# Designing a nanobody against a MoaD/ThiS family protein

The target was a bacterial MoaD/ThiS family protein.

Target sequence: MESKHMVRLELYGMARHLVGAGDMRVPVAPDATVGALLREAARLAPALVGVVLEADGTPIAPNYVLLDGRGTAALDDPVSDGDRPCLFVLASGG

Starting nanobody, numbered sequentially along the chain: EVQLVESGGGVVQPGGSLRLSCAASGSTSSIDIMAWYRQAPGKQRELVALITRDGSTYSADSVKGRFTISRVNAKDTVYLQMNSLRPEDTALYYCYMFGRRDGDYREYWGQGTLVTVSS

Folding the sequences together gives this model.
């Protein structure tokens, strides 16, 4: 029914371990923001909540979302299905 | 391949200063995040400070106001200016870089440089 784009959210560090995969496919509206993307990611992967993301999708400091070619993303930045955002989680060690 | 070359560690008295530096050699990958971690004997490795490509920074509460991280993007180099050093800052300090290379994100770690704060 609704038009949705599938955004590939790449996962690194603790996020990768918690989800058990190097990425996840997140359905979002065509004009979604990074915040909307992360909110949906938190809903789809509850294991991230309280560790990597707040329940509303806000990254728990100092975790960051990176957008290729733009560095760190703000929550109100746009994201499109051609982007490959990365949820970067600072691990305490390798 | 990318290698991180660290320098600047040493022995200083409490209240002293040191400046750590770390340069990436080899590939010219895009480096999004540069950081310093440290590990004291018997403790877990902890993030000390990080700096993003656009210059935003984060520092652990234990070092705020005393340590300043900076980077020179053209040289793929990160620095940690450490002032007002305390015995609890004694640790092995690791350089860390994170960036995209050949379509994939990659992590790079240095071998560590020792900082000892002792009278």
């Amino acid at each position: 029914m609704e038009s949705k784009h599938m955004v590939r959210l790449e996962l690194y560090g603790m996020a990768r371990h918690l989800v058990g995969a190097g990425d996840m496919r997140v359905p979002v509206a065509p004009d979604a923001t990074v915040g909307a993307l992360l909110r949906e990611a938190a809903r789809l992967a509850p294991a991230l909540v309280g560790v990597v993301l707040e329940a509303d999708g806000t990254p728990i400091a100092p975790n960051y979302v990176l957008l290729d070619g733009r560095g760190t993303a703000a929550l109100d930045d746009p994201v499109s299905d051609g982007d490959r955002p990365c949820l970067f989680v600072l691990a305490s060690g390798g | 391949e990318v290698q991180l070359v660290e320098s600047g560690g040493g022995v200083v008295q409490p209240g002293g200063s040191l400046r750590l530096s770390c340069a990436a050699s080899g590939s010219t990958s895009s480096i999004d995040i540069m950081a310093w971690y440290r590990q004291a004997p018997g403790k877990q490795r902890e993030l000390v400070a990080l700096i993003t490509r656009d210059g935003s920074t984060y520092s652990a509460d234990s070092v705020k106001g005393r340590f300043t991280i900076s980077r020179v993007n053209a040289k793929d180099t990160v620095y940690l200016q450490m002032n007002s050093l305390r015995p609890e800052d004694t640790a092995l300090y690791y350089c860390y870089m994170f960036g995209r290379r050949d379509g994939d994100y990659r992590e790079y770690w240095g071998q560590g440089t020792l900082v000892t704060v002792s009278s």

Every structure and outcome here was computed by a prediction model, and none was measured.

## Round 1: T52V/F98W

T52V/F98W was predicted to diminish binding. In the starting design, T52 in CDR2 rested against target T72, and F98 in CDR3 sat among target Y12, L66, C86 and F88. The variant could not be placed reliably, so whether the lost hydroxyl or the larger ring mattered is unclear.

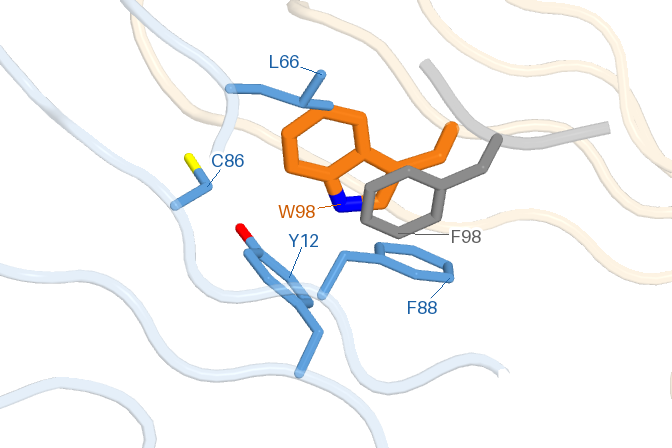
F98W near target Y12, L66, C86 and F88, with the old side chain gray, the new one orange and target residues blue. In every panel, a dashed line is a polar contact in that particular model; the discussion ignores those that don't recur across predictions.

## Round 2: L50N/D54E

The CDR2 pair L50N/D54E was expected to enhance affinity. L50 had leaned on target Y64 and L90; asparagine kept the L90 contact and hydrogen-bonded to Y64. D54 had only grazed target T72, while the longer glutamate hydrogen-bonded to it, backbone included. Binder I33 also gained contact with Y64. Either mutation may have helped, and both entered the baseline.

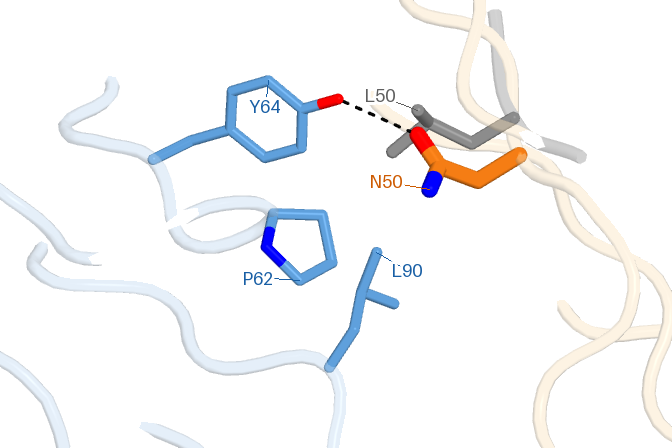
L50N beside target P62, Y64 and L90.

## Round 3: N50H/F98L

N50H/F98L was predicted to destabilize the complex. The mutations replaced the asparagine bonded to target Y64 and the ring lying against target Y12, L66, C86 and F88. No dependable binding mode emerged to show which was responsible.

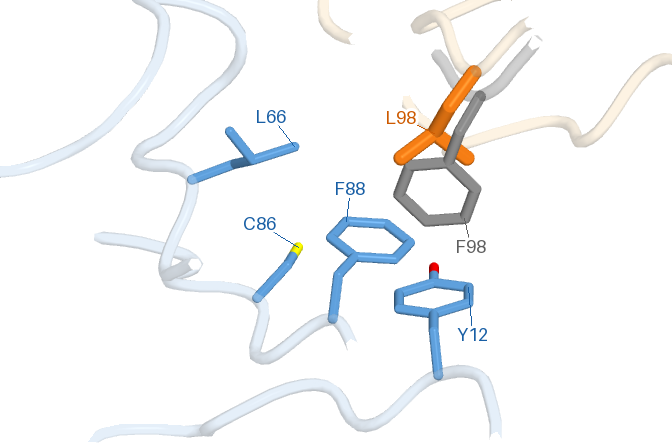
F98L with target Y12, L66, C86 and F88.

## Round 4: E54I/F98I

The E54I/F98I variant was predicted to bind more tightly. I54 gave up the hydrogen bonds to target T72, and I98 retained only target L66 and F88. Binder I33 and Y96 also left F88. In exchange, binder I33 reached T72, L47 met target P62, and Y37 bonded to the target's L90 backbone. The nanobody may have settled into a better fit, and this became the baseline.

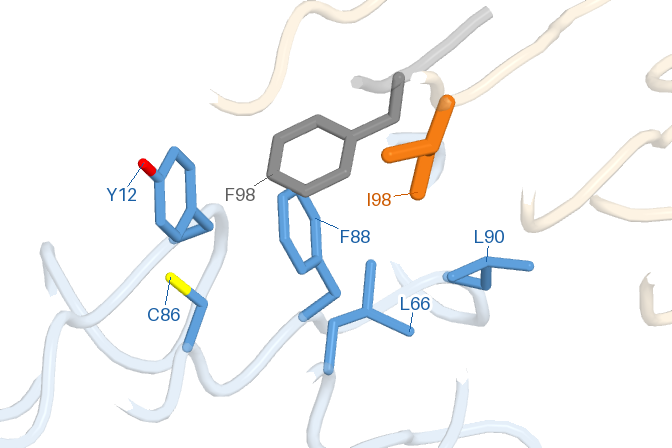
F98I among target Y12, L66, C86, F88 and L90.

## Round 5: R100V/Y105E

In CDR3, R100V/Y105E was predicted to be severely damaging. R100 had formed a salt bridge with target D68, and Y105 had covered target L66, C86 and F88. The variant's position was uncertain, but removing a charge pair while putting an acid on a nonpolar surface could plausibly explain the result.

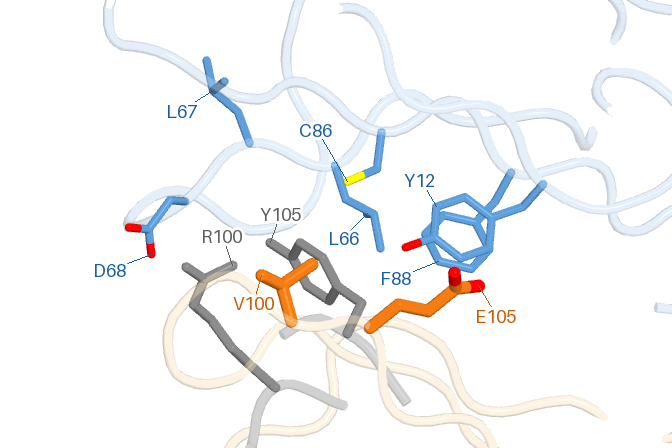
R100V/Y105E laid onto the earlier design's pose, near target L66, D68, C86 and F88.

## Round 6: D32Y/Y58F

A large drop in affinity was expected from D32Y/Y58F. D32 in CDR1 had nestled against target L66 and G71, and Y58 in CDR2 against target A61 and P62. Tyrosine may be too bulky at 32, though the model gave no trustworthy complex and the loss of the Y58 hydroxyl could also matter.

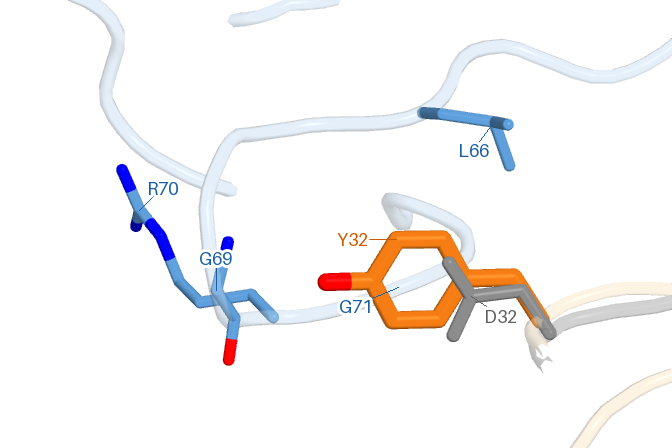
D32Y near target L66, G69, R70 and G71.

## Round 7: T28I/Y58H

T28I/Y58H was predicted to be advantageous. Position 28 in CDR1 stayed clear of the target with either side chain. The smaller H58 ring held on to target P62 but let go of A61, and binder I33 lost target T72. These contacts do not explain the gain. Both mutations were carried forward.

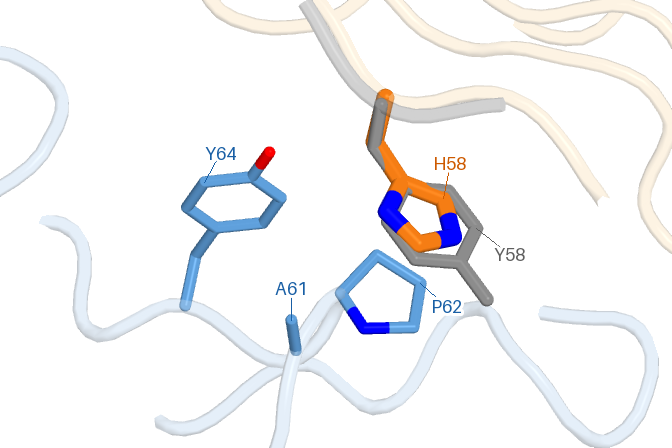
Y58H beside target A61, P62 and Y64.

## Round 8: I33V/I98R

Combining I33V with I98R was predicted to destabilize the complex sharply. I33 had touched target Y64, and I98 target L66 and F88. No convincing arrangement was found for the variant. Burying arginine's charge against nonpolar residues would probably be costly, and shortening I33 may have added to the harm.

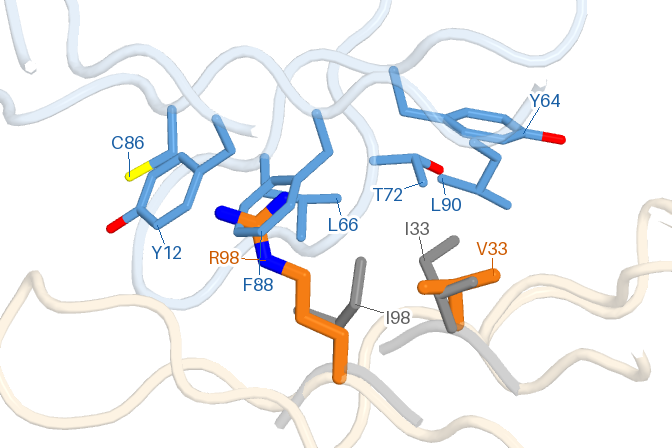
I33V/I98R laid onto the earlier design's pose, near target Y64, L66 and F88.

## Round 9: I54E

Restoring glutamate with I54E was predicted to boost binding. Isoleucine had made no lasting contact, whereas E54 hydrogen-bonded to the backbone of target T72. Binder R53 and Y105 gained bonds to the target's G69 backbone, and R100 moved against G69 while losing its salt bridge to D68.

Glutamate seems to anchor CDR2 along this target loop, and it joined the baseline. Its advantage over isoleucine also suggests that F98I drove the gain in round 4.

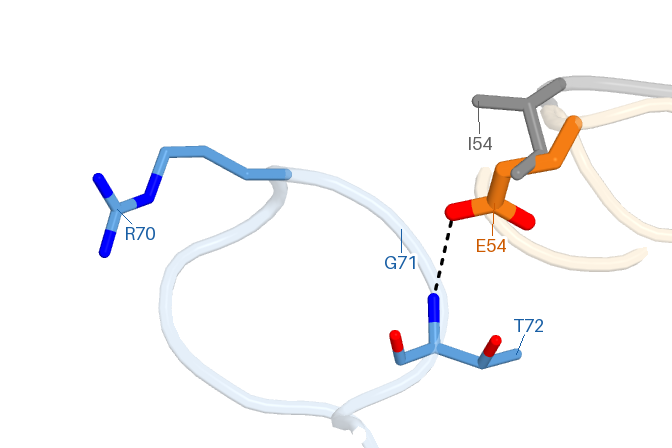
I54E next to target R70, G71 and T72.

## Round 10: Y105V

On its own, Y105V was expected to reduce affinity. Tyrosine had spanned target L66, L67, C86 and F88 and hydrogen-bonded to the L67 and G69 backbone. Valine reached only F88. Binder R53 and R100 lost target G69, and binder D104 lost its salt bridge to target R84. New contacts from binder I33 to target T72 and L90 apparently could not compensate.

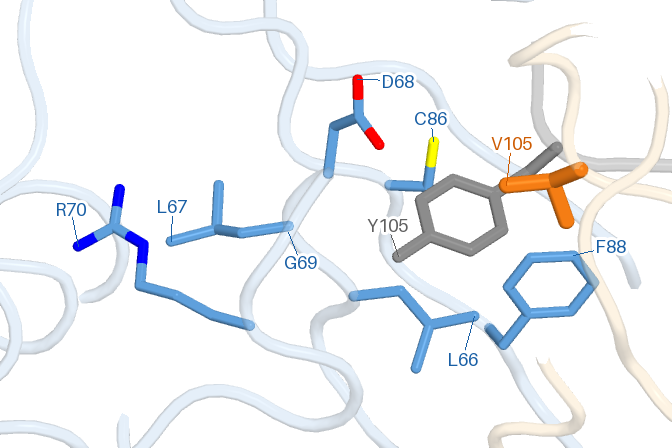
Y105V near target L66, L67, G69, C86 and F88.

## Round 11: Y105R

With Y105R, the nanobody was predicted to bind far more weakly, and its placement became unreliable. Arginine is long and can donate hydrogen bonds, but its charge is probably a poor substitute for a ring lying on target L66, C86 and F88.

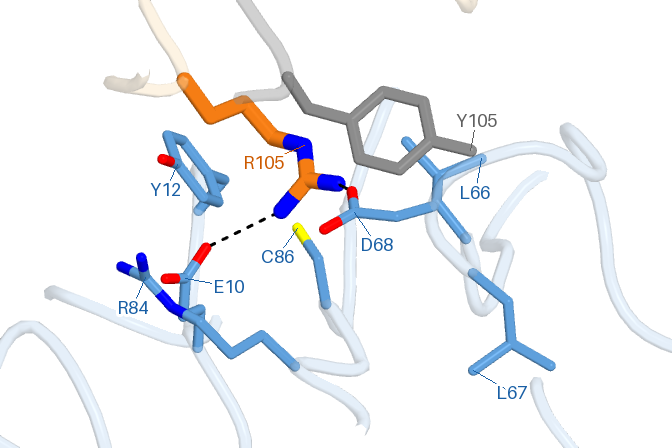
Y105R with target Y12, L66, D68, R84 and C86.

## Round 12: I33V/R53E

I33V/R53E was predicted to diminish binding greatly. I33 had pressed against target Y64 and L66, which the shorter valine only brushed. R53 had lain along target R70 and bonded to the G69 and R70 backbone, while E53 hardly reached that loop. Glutamate might look like a good partner for R70, but its side chain cannot donate hydrogen bonds to backbone carbonyls as arginine's can. Either loss could account for the decline.

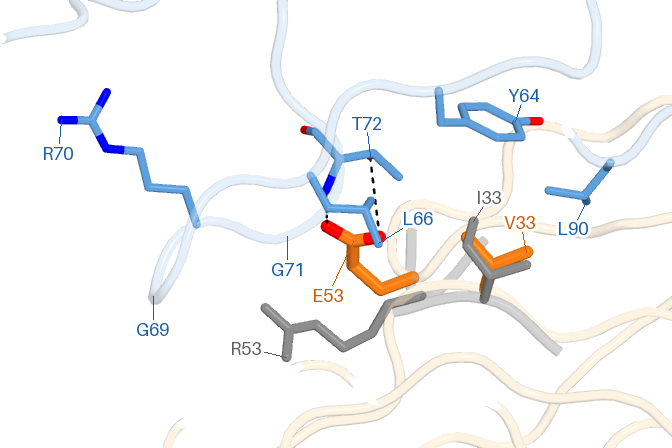
I33V/R53E facing target Y64, L66, G69 and R70.

## Round 13: H58K/Y105F

The prediction for H58K/Y105F was a strongly destabilized complex. K58 lost histidine's contact with target P62. F105 still covered target L66, C86 and F88 but, lacking a hydroxyl, no longer bonded to the L67 and G69 backbone. Binder R53 and R100 left G69, and I98 left L66, although R100 regained its salt bridge to target D68. The hydroxyl looks valuable, but H58K may share the blame.

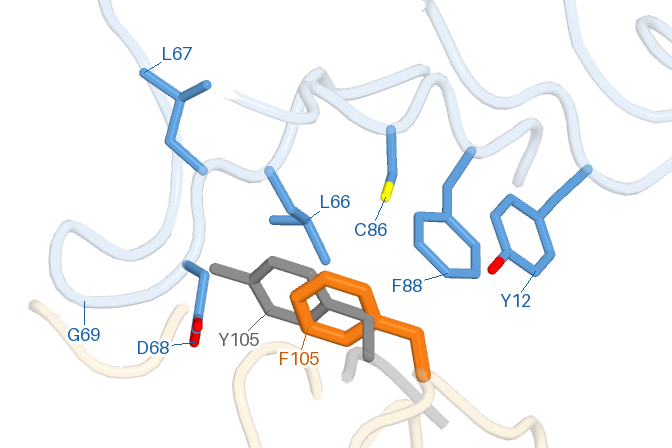
Y105F against target L66, L67, G69, C86 and F88.

## Round 14: D32N/Y105K

D32N/Y105K was predicted to be highly damaging. D32 had touched target L66, G69 and G71 and bonded to the G71 backbone. With no credible complex, the effect of removing its charge is unknown. Lysine at 105 probably suited the nonpolar patch no better than arginine had.

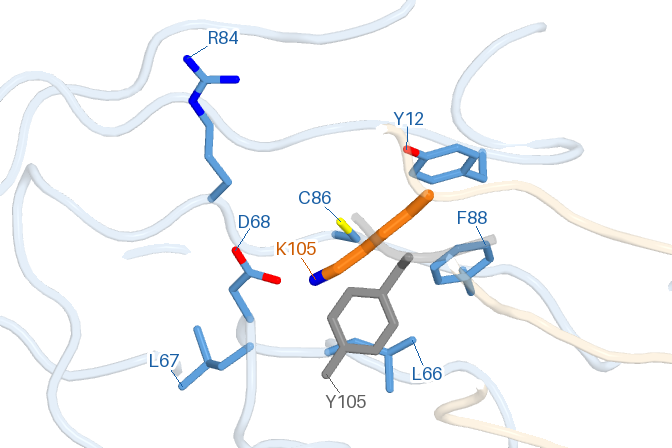
Y105K near target L66, L67, D68, C86 and F88.

## Round 15: E54G/D104T

Weaker binding was predicted for E54G/D104T. Glycine dropped the bond to the target's T72 backbone, and T104 in CDR3 dropped the salt bridge to target R84. Binder R53 and Y105 also lost their bonds to target G69. The R100 salt bridge to target D68 returned, but seemingly did not make up the difference.

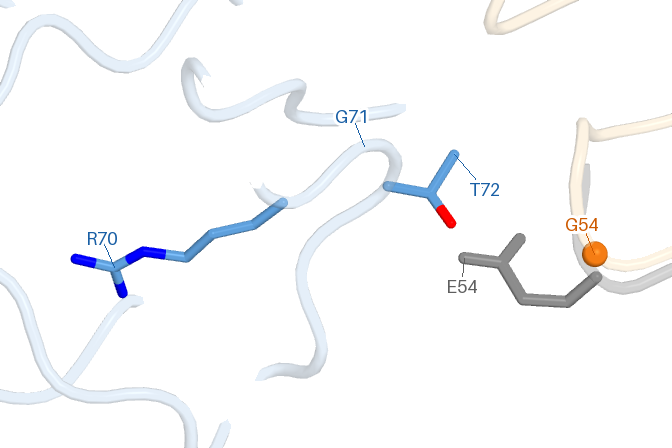
E54G beside target R70, G71 and T72.

## Round 16: D32E/Y105R

D32E/Y105R was expected to reduce affinity steeply, and the model could not settle on a binding mode. Glutamate lengthened the side chain that had fitted against target G69 and G71. Since Y105R alone had a similarly large effect, little can be concluded about D32E.

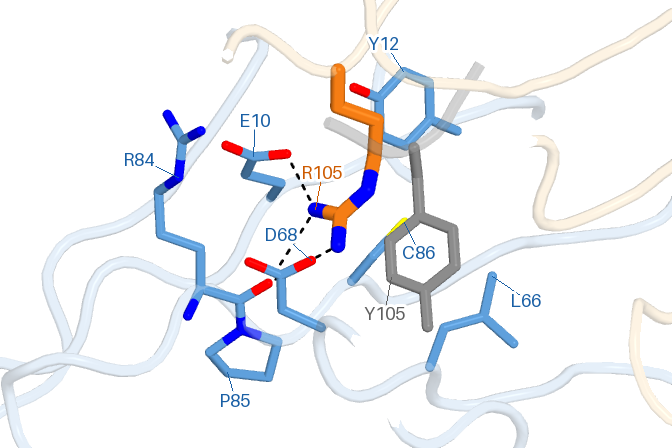
Y105R with target Y12, L66, D68, R84 and C86.

## Round 17: R100G/Y105E

R100G/Y105E was predicted to weaken binding drastically. It removed the arginine resting on target D68 and G69 and again swapped the tyrosine for an acid. The resulting structure was too uncertain to interpret, though the outcome fits the pattern for charged residues at 105.

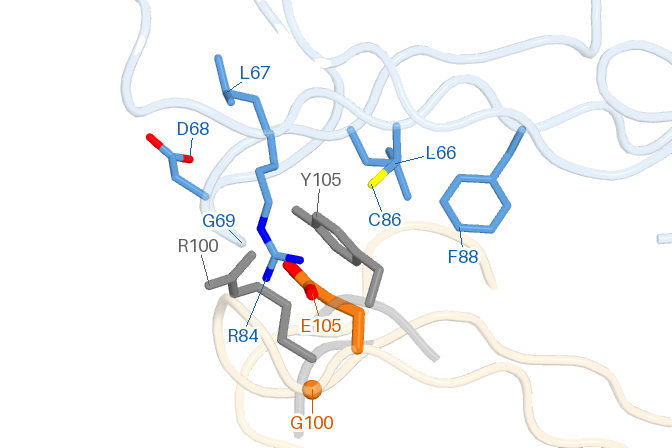
R100G/Y105E laid onto the earlier design's pose, near target L66, D68, G69 and F88.

## Round 18: E54Q/R100G

The E54Q/R100G variant was predicted to bind more weakly. Q54 still hydrogen-bonded to target T72, but no longer to its backbone. G100 lost arginine's contacts with target D68 and G69, and binder R53 and Y105 lost their bonds to G69. The milder decline than in round 17 suggests that Y105E did much of the harm there.

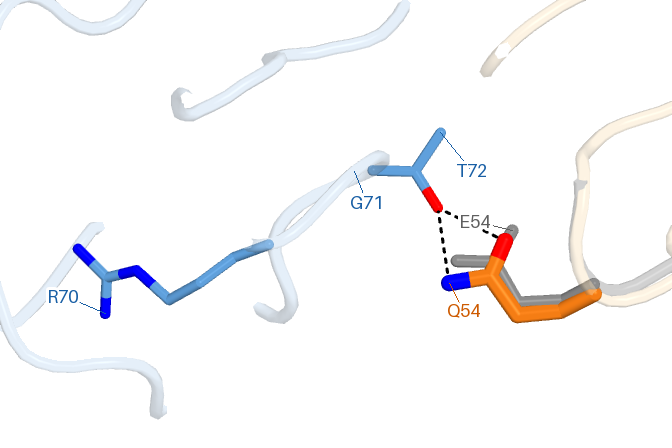
E54Q next to target R70, G71 and T72.

## The final design

The best design was the baseline from round 9, carrying T28I/L50N/D54E/Y58H/F98I. It was predicted to bind far more tightly than the starting nanobody, with a confidently modelled interface.

Final sequence: EVQLVESGGGVVQPGGSLRLSCAASGSISSIDIMAWYRQAPGKQRELVANITREGSTHSADSVKGRFTISRVNAKDTVYLQMNSLRPEDTALYYCYMIGRRDGDYREYWGQGTLVTVSS

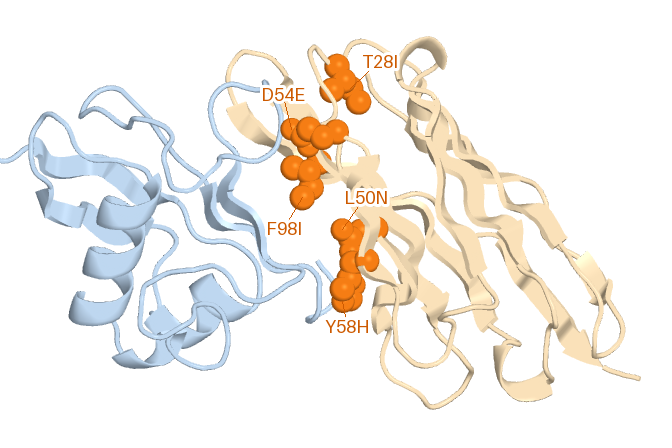
The final complex, with the target pale blue, the binder pale orange and side chains that differ from the start as orange spheres.

## What this target wants from a binder

The predictions favored nonpolar cover over target L66, C86 and F88, together with hydrogen bonds to the backbone of the target's L67–T72 loop. Binder Y105 supplied both, and every variant that replaced it fared worse. Beside it, the best designs had a compact, branched isoleucine at 98.

Along that loop, the clearest preference was for glutamate at binder position 54, bonded to target T72. Binder D32, R53 and R100 also lined the loop, and D104 paired with target R84, although these were only changed alongside other mutations. The same caution applies to the binder's I33 and N50 at target Y64, and H58 at target P62. The framework residues Y37 and L47, which met target L90, were never varied.

The predictions argued against charge at 105 and probably at 98, and against shrinking Y105. They also disfavored variants that gave up the backbone bonds to target G69, even when a salt bridge to D68 formed instead.